The target was a YkgJ family cysteine cluster protein from a Bacteroidales bacterium, possibly a single domain of it. Its site combined a helical face, short stretches of strand and neighbouring loops. The binder was a 113-residue nanobody, numbered sequentially rather than by an antibody scheme.

Target sequence: MEKENALQNYIKMRDEVDAHCARLYALHSSHLNCGEGCDKCCMDFGIFPVEYYSIIEQASKDLTKGQQQTSEMDCPFLVDHRCVIYAARPIICRTQGLPLLFMGEEGWELSACELNFNQFDFGEFHQENTFPQDRYNSRLYLINKEFIETLAGKPYQPTDLIPLRQLFQKYLKH

Starting nanobody: DVQLVESGGGLVQPGGSLRLSCAASESIKGSNLLAWYRQGPGEQRELVAVILFFKFRDYADSVKGRFTISRDNAKNMVYLLMSNLRPEDTAVYYCNRDTNGPWGQGTQVTVSS

Computed backbone of the complex, before any changes:
Amino acid sequence: MEKENALQNYIKMRDEVDAHCARLYALHSSHLNCGEGCDKCCMDFGIFPVEYYSIIEQASKDLTKGQQQTSEMDCPFLVDHRCVIYAARPIICRTQGLPLLFMGEEGWELSACELNFNQFDFGEFHQENTFPQDRYNSRLYLINKEFIETLAGKPYQPTDLIPLRQLFQKYLKH
Amino acid sequence: DVQLVESGGGLVQPGGSLRLSCAASESIKGSNLLAWYRQGPGEQRELVAVILFFKFRDYADSVKGRFTISRDNAKNMVYLLMSNLRPEDTAVYYCNRDTNGPWGQGTQVTVSS
């Protein structure tokens, strides 16, 4: 499997995630307080290598538009309350603000942004009105596992995560 | 900042079993990826097992069918059940979570006849 084919599998999954998110944003619009300019969940996340390389492929010119942050926890690509790599965002950044449902050891667990769903009965959440976090997280892991096997020298293990600041630092210097 | 401490290693004969434990200083309920690694003499650290969230598990080919990873959020524990141990499983075993953070001291497993 060539490197480009593994990246295409990631992009296809990313497009499916975006379609789910668009449906859920429309479904829950009256309960969502996040909007353009909301940056409370923008952090220096660790991302899988397949996401890292996808951002390089899609947004390499935009990586130099980041800024040095005063905290290691802050995302370097958040500039003036906007994500400078928005179209190429990793999966974790795309599902922010939505109700995320996944199976825990004690049953279903729900995660939602504290700004949203403030007067919503959490008992009304179910599979059709939440994002299926488990399914896409498992797919992302497997796609990445396949992707890293295409890289010369086998530089990554399936569990390796790359902080977003590493993208910024790689393109910072001249 | 969660501290992870490995235990349960020891000397065991080929074919034997051990259960390794990884104790967290804080809740691991929010950790999406928990994994066991090992490093044998003169070797690089390699992934052994991963549990993604609560139900998806993956294993190195060399240990599939013999090792099982699990987590217990109520006890803040991650486990590695090792069965049918072989001399090549001799290594220091480490657990880790979600990040490329610092490694603990690990727990030694020695499989010797």
């Amino acid at each position: 499997m060539e490197k480009e084919n593994a990246l295409q599998n990631y992009i296809k999954m990313r497009d499916e995630v975006d379609a789910h998110c668009a449906r859920l944003y429309a479904l829950h619009s009256s309960h969502l307080n996040c909007g353009e300019g909301c940056d409370k969940c923008c952090m220096d996340f660790g991302i899988f290598p397949v996401e890292y390389y996808s951002i390089i492929e899609q947004a390499s010119k935009d990586l130099t538009k980041g800024q040095q942050q005063t905290s290691e926890m802050d995302c370097p690509f958040l500039v003036d309350h906007r994500c400078v790599i928005y179209a190429a965002r990793p999966i974790i950044c795309r599902t922010q603000g939505l109700p995320l449902l996944f199976m825990g050891e004690e049953g279903w667990e729900l995660s939602a942004c504290e700004l949203n769903f403030n007067q919503f009965d959490f008992g009304e959440f179910h599979q059709e009105n939440t994002f299926p976090q488990d399914r896409y997280n498992s797919r992302l892991y497997l796609i990445n596992k396949e992707f890293i096997e295409t890289l010369a020298g086998k530089p990554y293990q399936p569990t390796d995560l790359i902080p977003l600041r590493q993208l910024f630092q790689k393109y910072l210097k001249h | 900042d969660v501290q992870l401490v490995e235990s349960g290693g020891g000397l065991v004969q080929p074919g034997g079993s051990l259960r390794l434990s990884c104790a967290a200083s804080e809740s691991i309920k929010g950790s999406n990826l928990l994994a066991w690694y090992r490093q044998g003499p003169g070797e690089q650290r390699e992934l052994v097992a991963v549990i993604l969230f609560f139900k998806f598990r993956d294993y190195a080919d060399s240990v599939k069918g013999r090792f099982t990873i699990s987590r217990d959020n109520a006890k803040n524990m991650v486990y590695l059940l090792m069965s049918n141990l072989r001399p090549e499983d001799t290594a220091v075993y480490y657990c880790n979570r979600d990040t490329n953070g610092p490694w603990g001291q690990g727990t030694q497993v020695t499989v010797s006849s």

Every structure and effect on binding here was computed, so each is a plausible estimate and none a measurement. Each step was made on the current lead, initially the starting nanobody, and compared with it. All replacements were in the binder.

## Step 1: D58W

For D58W, predicted binding went down. In CDR2, D58 had packed against and hydrogen-bonded to target Y141, and formed a salt bridge with target K145. Tryptophan removed the charge and added bulk, either of which may explain why the variant had no reliable placement.

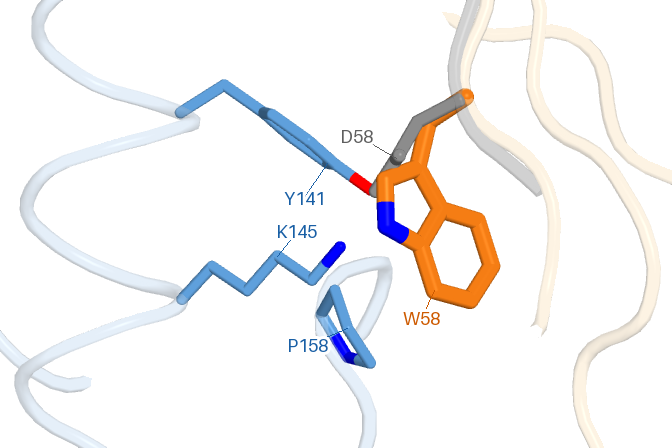
D58W beside target Y141, K145 and P158, with the old side chain gray, the new one orange and target residues blue. Only one of the repeated predictions is pictured each time, with dashes for its possible hydrogen bonds; some don't hold up in repeat predictions, and the text doesn't count them.

## Step 2: V50I and L52I

In the computational screen, V50I with L52I was predicted to weaken binding. These CDR2 residues both touched target Y141, with V50 also reaching T159 and L52 reaching N137. The binding mode became uncertain although both stayed hydrophobic, suggesting that shape mattered at one or both.

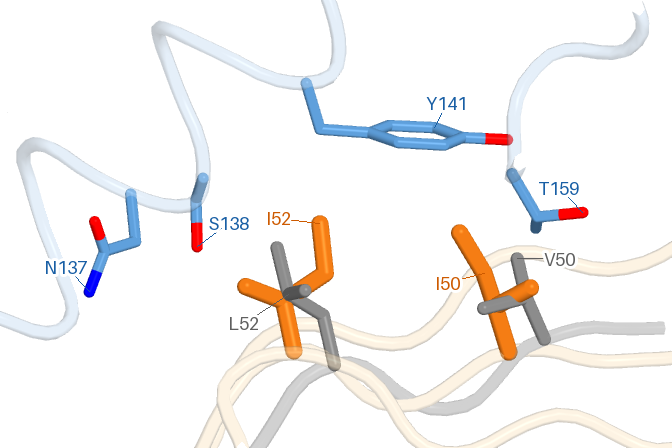
V50I and L52I with target N137, S138, Y141 and T159.

## Step 3: F54Y, F56L and D58F

Introduced together, F54Y, F56L and D58F were a predicted setback. F54 had rested on target M103, G104 and E105, and F56 on the helix at S138, Y141 and L142. Both CDR2 contacts were altered as the salt-bridging charge was removed, so the unsettled pose had no single evident cause.

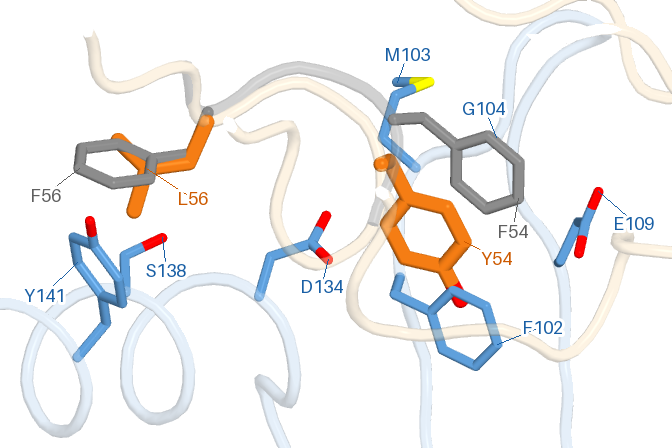
F54Y and F56L near target M103, G104, S138 and Y141.

## Step 4: D58S

With D58S, computed binding declined. Serine is small and can hydrogen-bond, but cannot form a salt bridge with target K145, and no convincing complex emerged. Taken with tryptophan, this pointed to the missing charge more than to size.

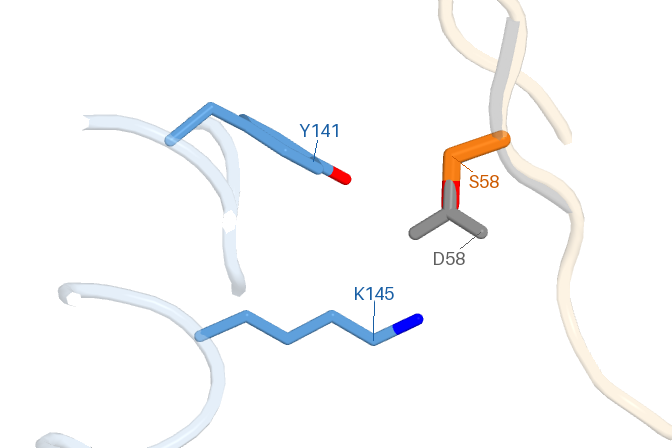
D58S beside target Y141 and K145.

## Step 5: V50Y, F56K and N100Y

The screen predicted weaker binding for V50Y, F56K and N100Y. These enlarged a small side chain against target Y141, put a charge beside L142, and removed the CDR3 amide that hydrogen-bonded to the target's L161 backbone. Any could have left the docking uncertain.

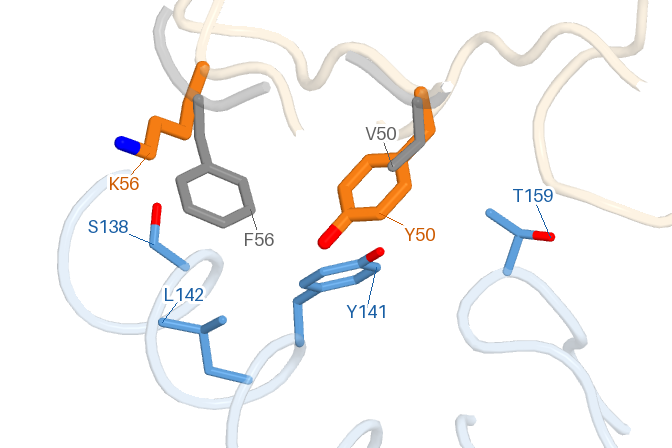
V50Y and F56K with target S138, Y141, L142 and T159.

## Step 6: D98Y

On its own, D98Y was a setback for modelled binding. D98, in CDR3, had only grazed target L161, yet the variant found no dependable pose. There may have been too little room for a ring.

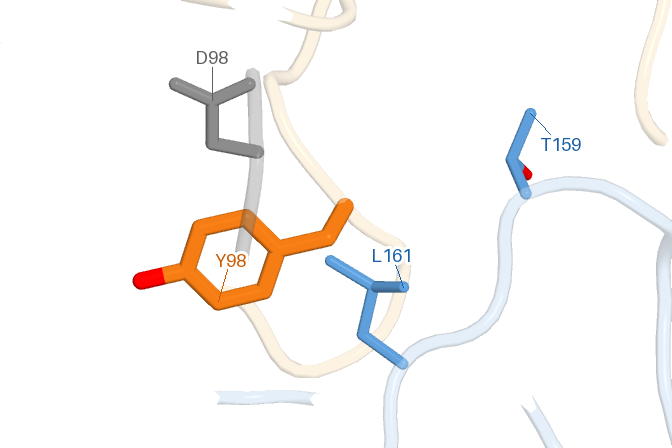
D98Y near target T159 and L161.

## Step 7: F54T, F56W and D58Y

For F54T, F56W and D58Y, expected binding moved downward. The ring against target M103 was gone, the ring on the helix grew, and K145 lost its acidic partner. Without a trustworthy placement, these effects could not be separated.

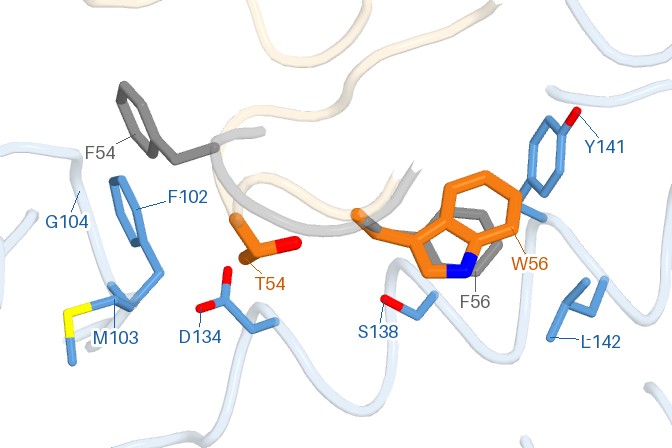
F54T and F56W near target M103, G104, Y141 and L142.

## Step 8: F53L

Computationally, F53L weakened binding. F53, in CDR2, had lain against target N137, and with leucine the complex could not be modelled confidently. That modest contact did not explain the result.

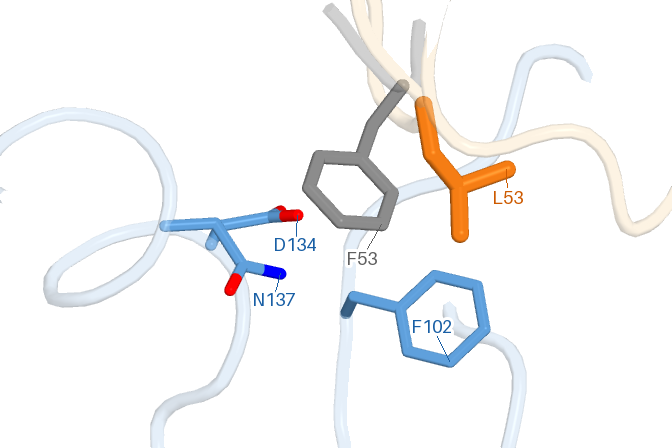
F53L with target F102, D134 and N137.

## Step 9: L52I, F54V and D58L

The combination of L52I, F54V and D58L was a predicted setback. It put branching next to the backbone at two packing positions and a hydrocarbon opposite target K145. The pose was doubtful, and losing the charge might alone have been enough.

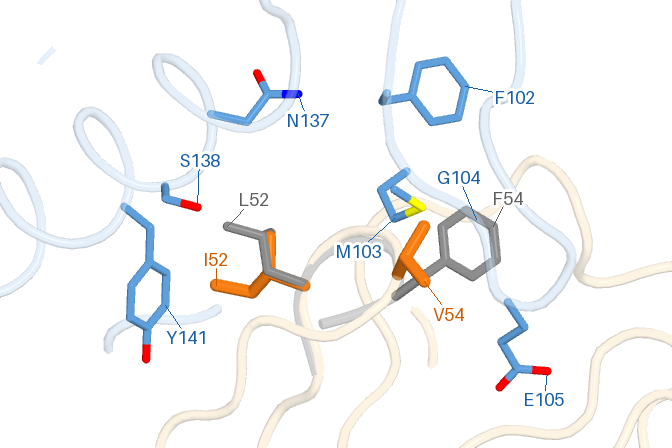
L52I and F54V near target M103, G104, N137 and Y141.

## Step 10: V50I, D58T and D98P

Under V50I, D58T and D98P, predicted binding fell. Threonine could not supply a charge for target K145, isoleucine added bulk against Y141, and proline constrained CDR3 near L161. No clear binding mode remained to distinguish these causes.

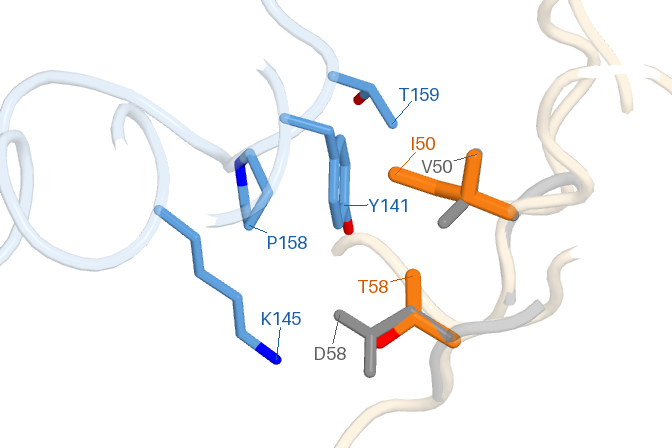
V50I and D58T with target Y141, K145, P158 and T159.

## Step 11: V50L, F53W and N100D

In the screen, V50L, F53W and N100D were predicted to reduce binding. Two packing side chains grew, and N100 became an acid that could repel nearby target D160. The placement was unreliable, leaving these explanations untested.

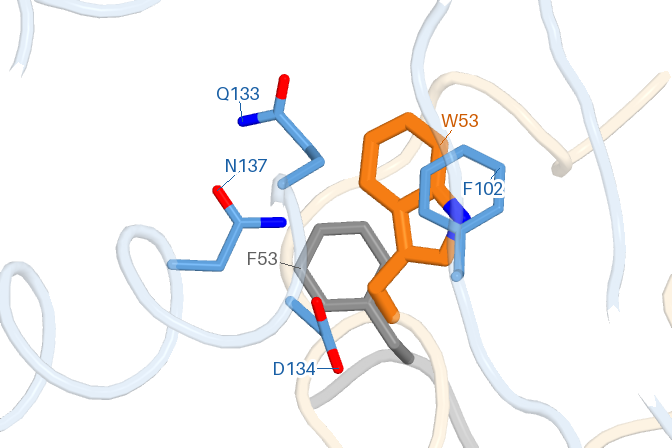
F53W with target F102, Q133, D134 and N137.

## Step 12: L52F and F54Y

As a pair, L52F and F54Y set modelled binding back. One added a ring against target N137 and Y141, the other a hydroxyl near M103 to E105. Crowding might account for the lack of a settled pose.

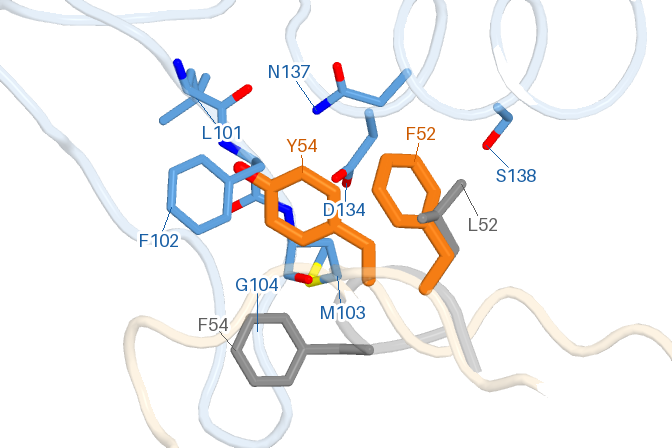
L52F and F54Y near target M103, G104, N137 and S138.

## Step 13: N100L

For N100L, predicted binding went up. Leucine gave up the hydrogen bond to the target's L161 backbone and only brushed that residue, while binder K55 gained contact with target M103. The bond was evidently dispensable, though the contacts did not fully explain the gain. N100L was carried into the current lead.

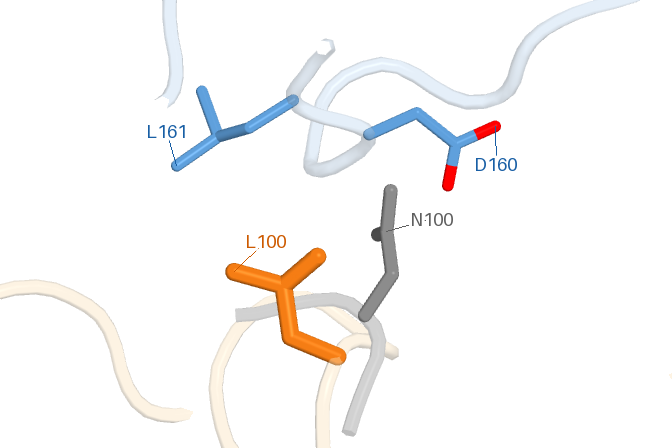
N100L beside target D160 and L161.

## Step 14: K29A, L33I and D98G

The screen predicted much stronger binding for K29A, L33I and D98G. In CDR1, position 29 had no lasting contact before or after. L33 had touched only target T159 in the current lead, whereas I33 reached F48, T159 and L161. G98 replaced side-chain packing on target L161 with a backbone-to-backbone hydrogen bond, and binder L100 settled against target D160.

Binder L47 lost its hydrogen bond to target Q157 and its contact with T159, and D58 lost its hydrogen bond to Y141. Better hydrophobic fit and a closer backbone approach plausibly outweighed these losses, though no replacement was isolated. All three were kept.

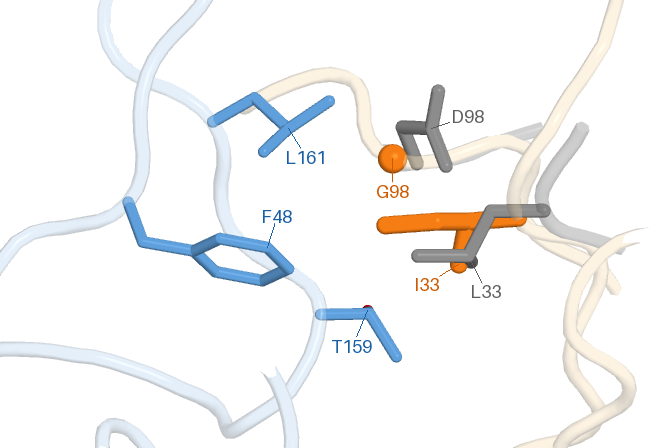
L33I and D98G with target F48, T159 and L161.

## Step 15: G30S and F53G

Together, G30S and F53G were a predicted improvement. Position 30, in CDR1, stayed without steady target contact. Glycine gave up F53's packing on target Q133 and N137, while binder L52 gained contact with S138. Since leucine at 53 had fared worse, glycine may have helped by letting the loop relax, although S30 could also have contributed. Both joined the current lead.

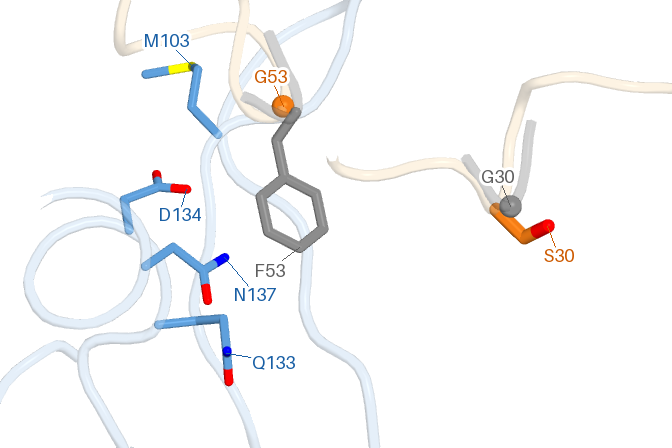
G30S and F53G with target M103, Q133, D134 and N137.

## Step 16: N32Q and G98F

With N32Q and G98F, computed binding dropped sharply. The longer amide in CDR1 lost N32's hydrogen bond to target N137, and F98 lost the backbone bond to L161, hardly touching it. The binder shifted, taking I33 off target T159 and framework Y37 off Q157 and P158. New contacts, including D58's restored bond to Y141, did not compensate. As with D98Y, a ring at 98 seemed hard to accommodate, though N32Q may have shared the cost.

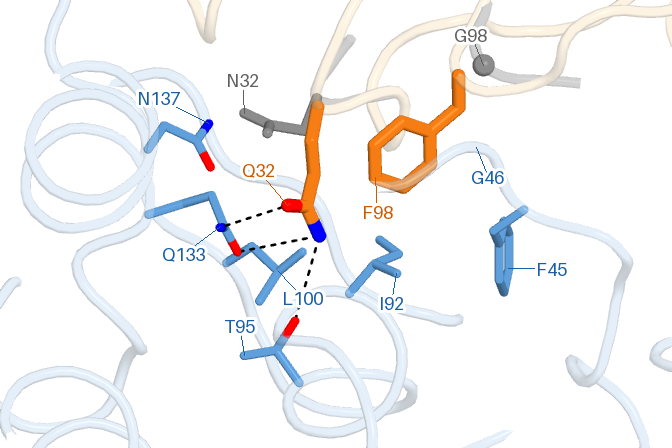
N32Q and G98F, with the old binder laid onto the new pose, near target F45, G46, Q133 and N137.

## Step 17: I33L and F56M

In the screen, I33L with F56M was predicted to weaken binding greatly. M56 touched the same helix residues as F56, but L33 no longer reached target L161. Binder Y37 lost its packing on Q157 and P158 and its bond to the T159 backbone, while the L47 and D58 contacts lost in step 14 returned. This partial reversal suggested that isoleucine helped seat the target loop, but losing the ring at 56 may also have mattered.

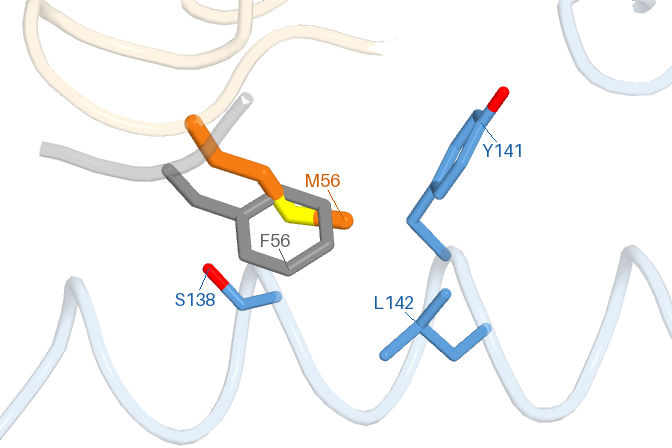
F56M against target S138, Y141 and L142.

## What the target favored

The best design came from step 15 and carried K29A, G30S, L33I, F53G, D98G and N100L. It had a confidently modelled interface and far better predicted binding than the start.

Final nanobody: DVQLVESGGGLVQPGGSLRLSCAASESIASSNILAWYRQGPGEQRELVAVILGFKFRDYADSVKGRFTISRDNAKNMVYLLMSNLRPEDTAVYYCNRGTLGPWGQGTQVTVSS

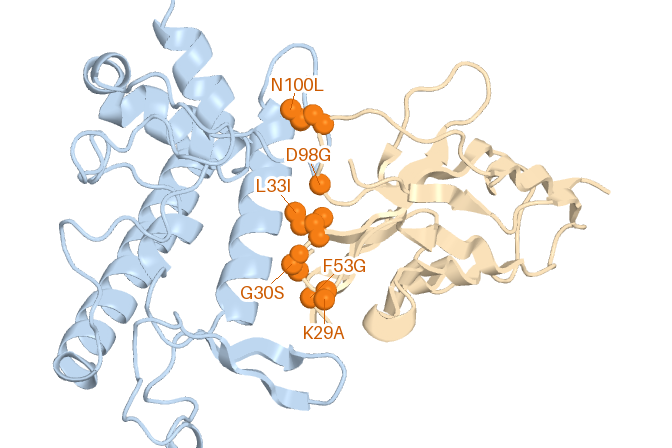
The final complex, with the target pale blue, the binder pale orange and side chains that differ from the start as orange spheres.

Along the target loop from Q157 to L161, the predictions favored isoleucine at binder 33, glycine at 98 for backbone pairing, and leucine over asparagine at 100. Framework Y37, R45 and L47 completed that side.

On the helix, they favored hydrophobic V50, L52 and F56 around target Y141, an acid at binder 58 facing K145, and the short amide of N32 at N137. Binder F54 and K55 covered target M103, while position 53 needed no side chain. Apart from D58, support for these choices came from contacts and combined replacements.

The clearest things to avoid were neutralizing D58 and placing an aromatic ring at 98. Every variant altering 50, 52, 54 or 56 was also predicted to bind less well, even with conservative replacements, though none of those positions was tested alone.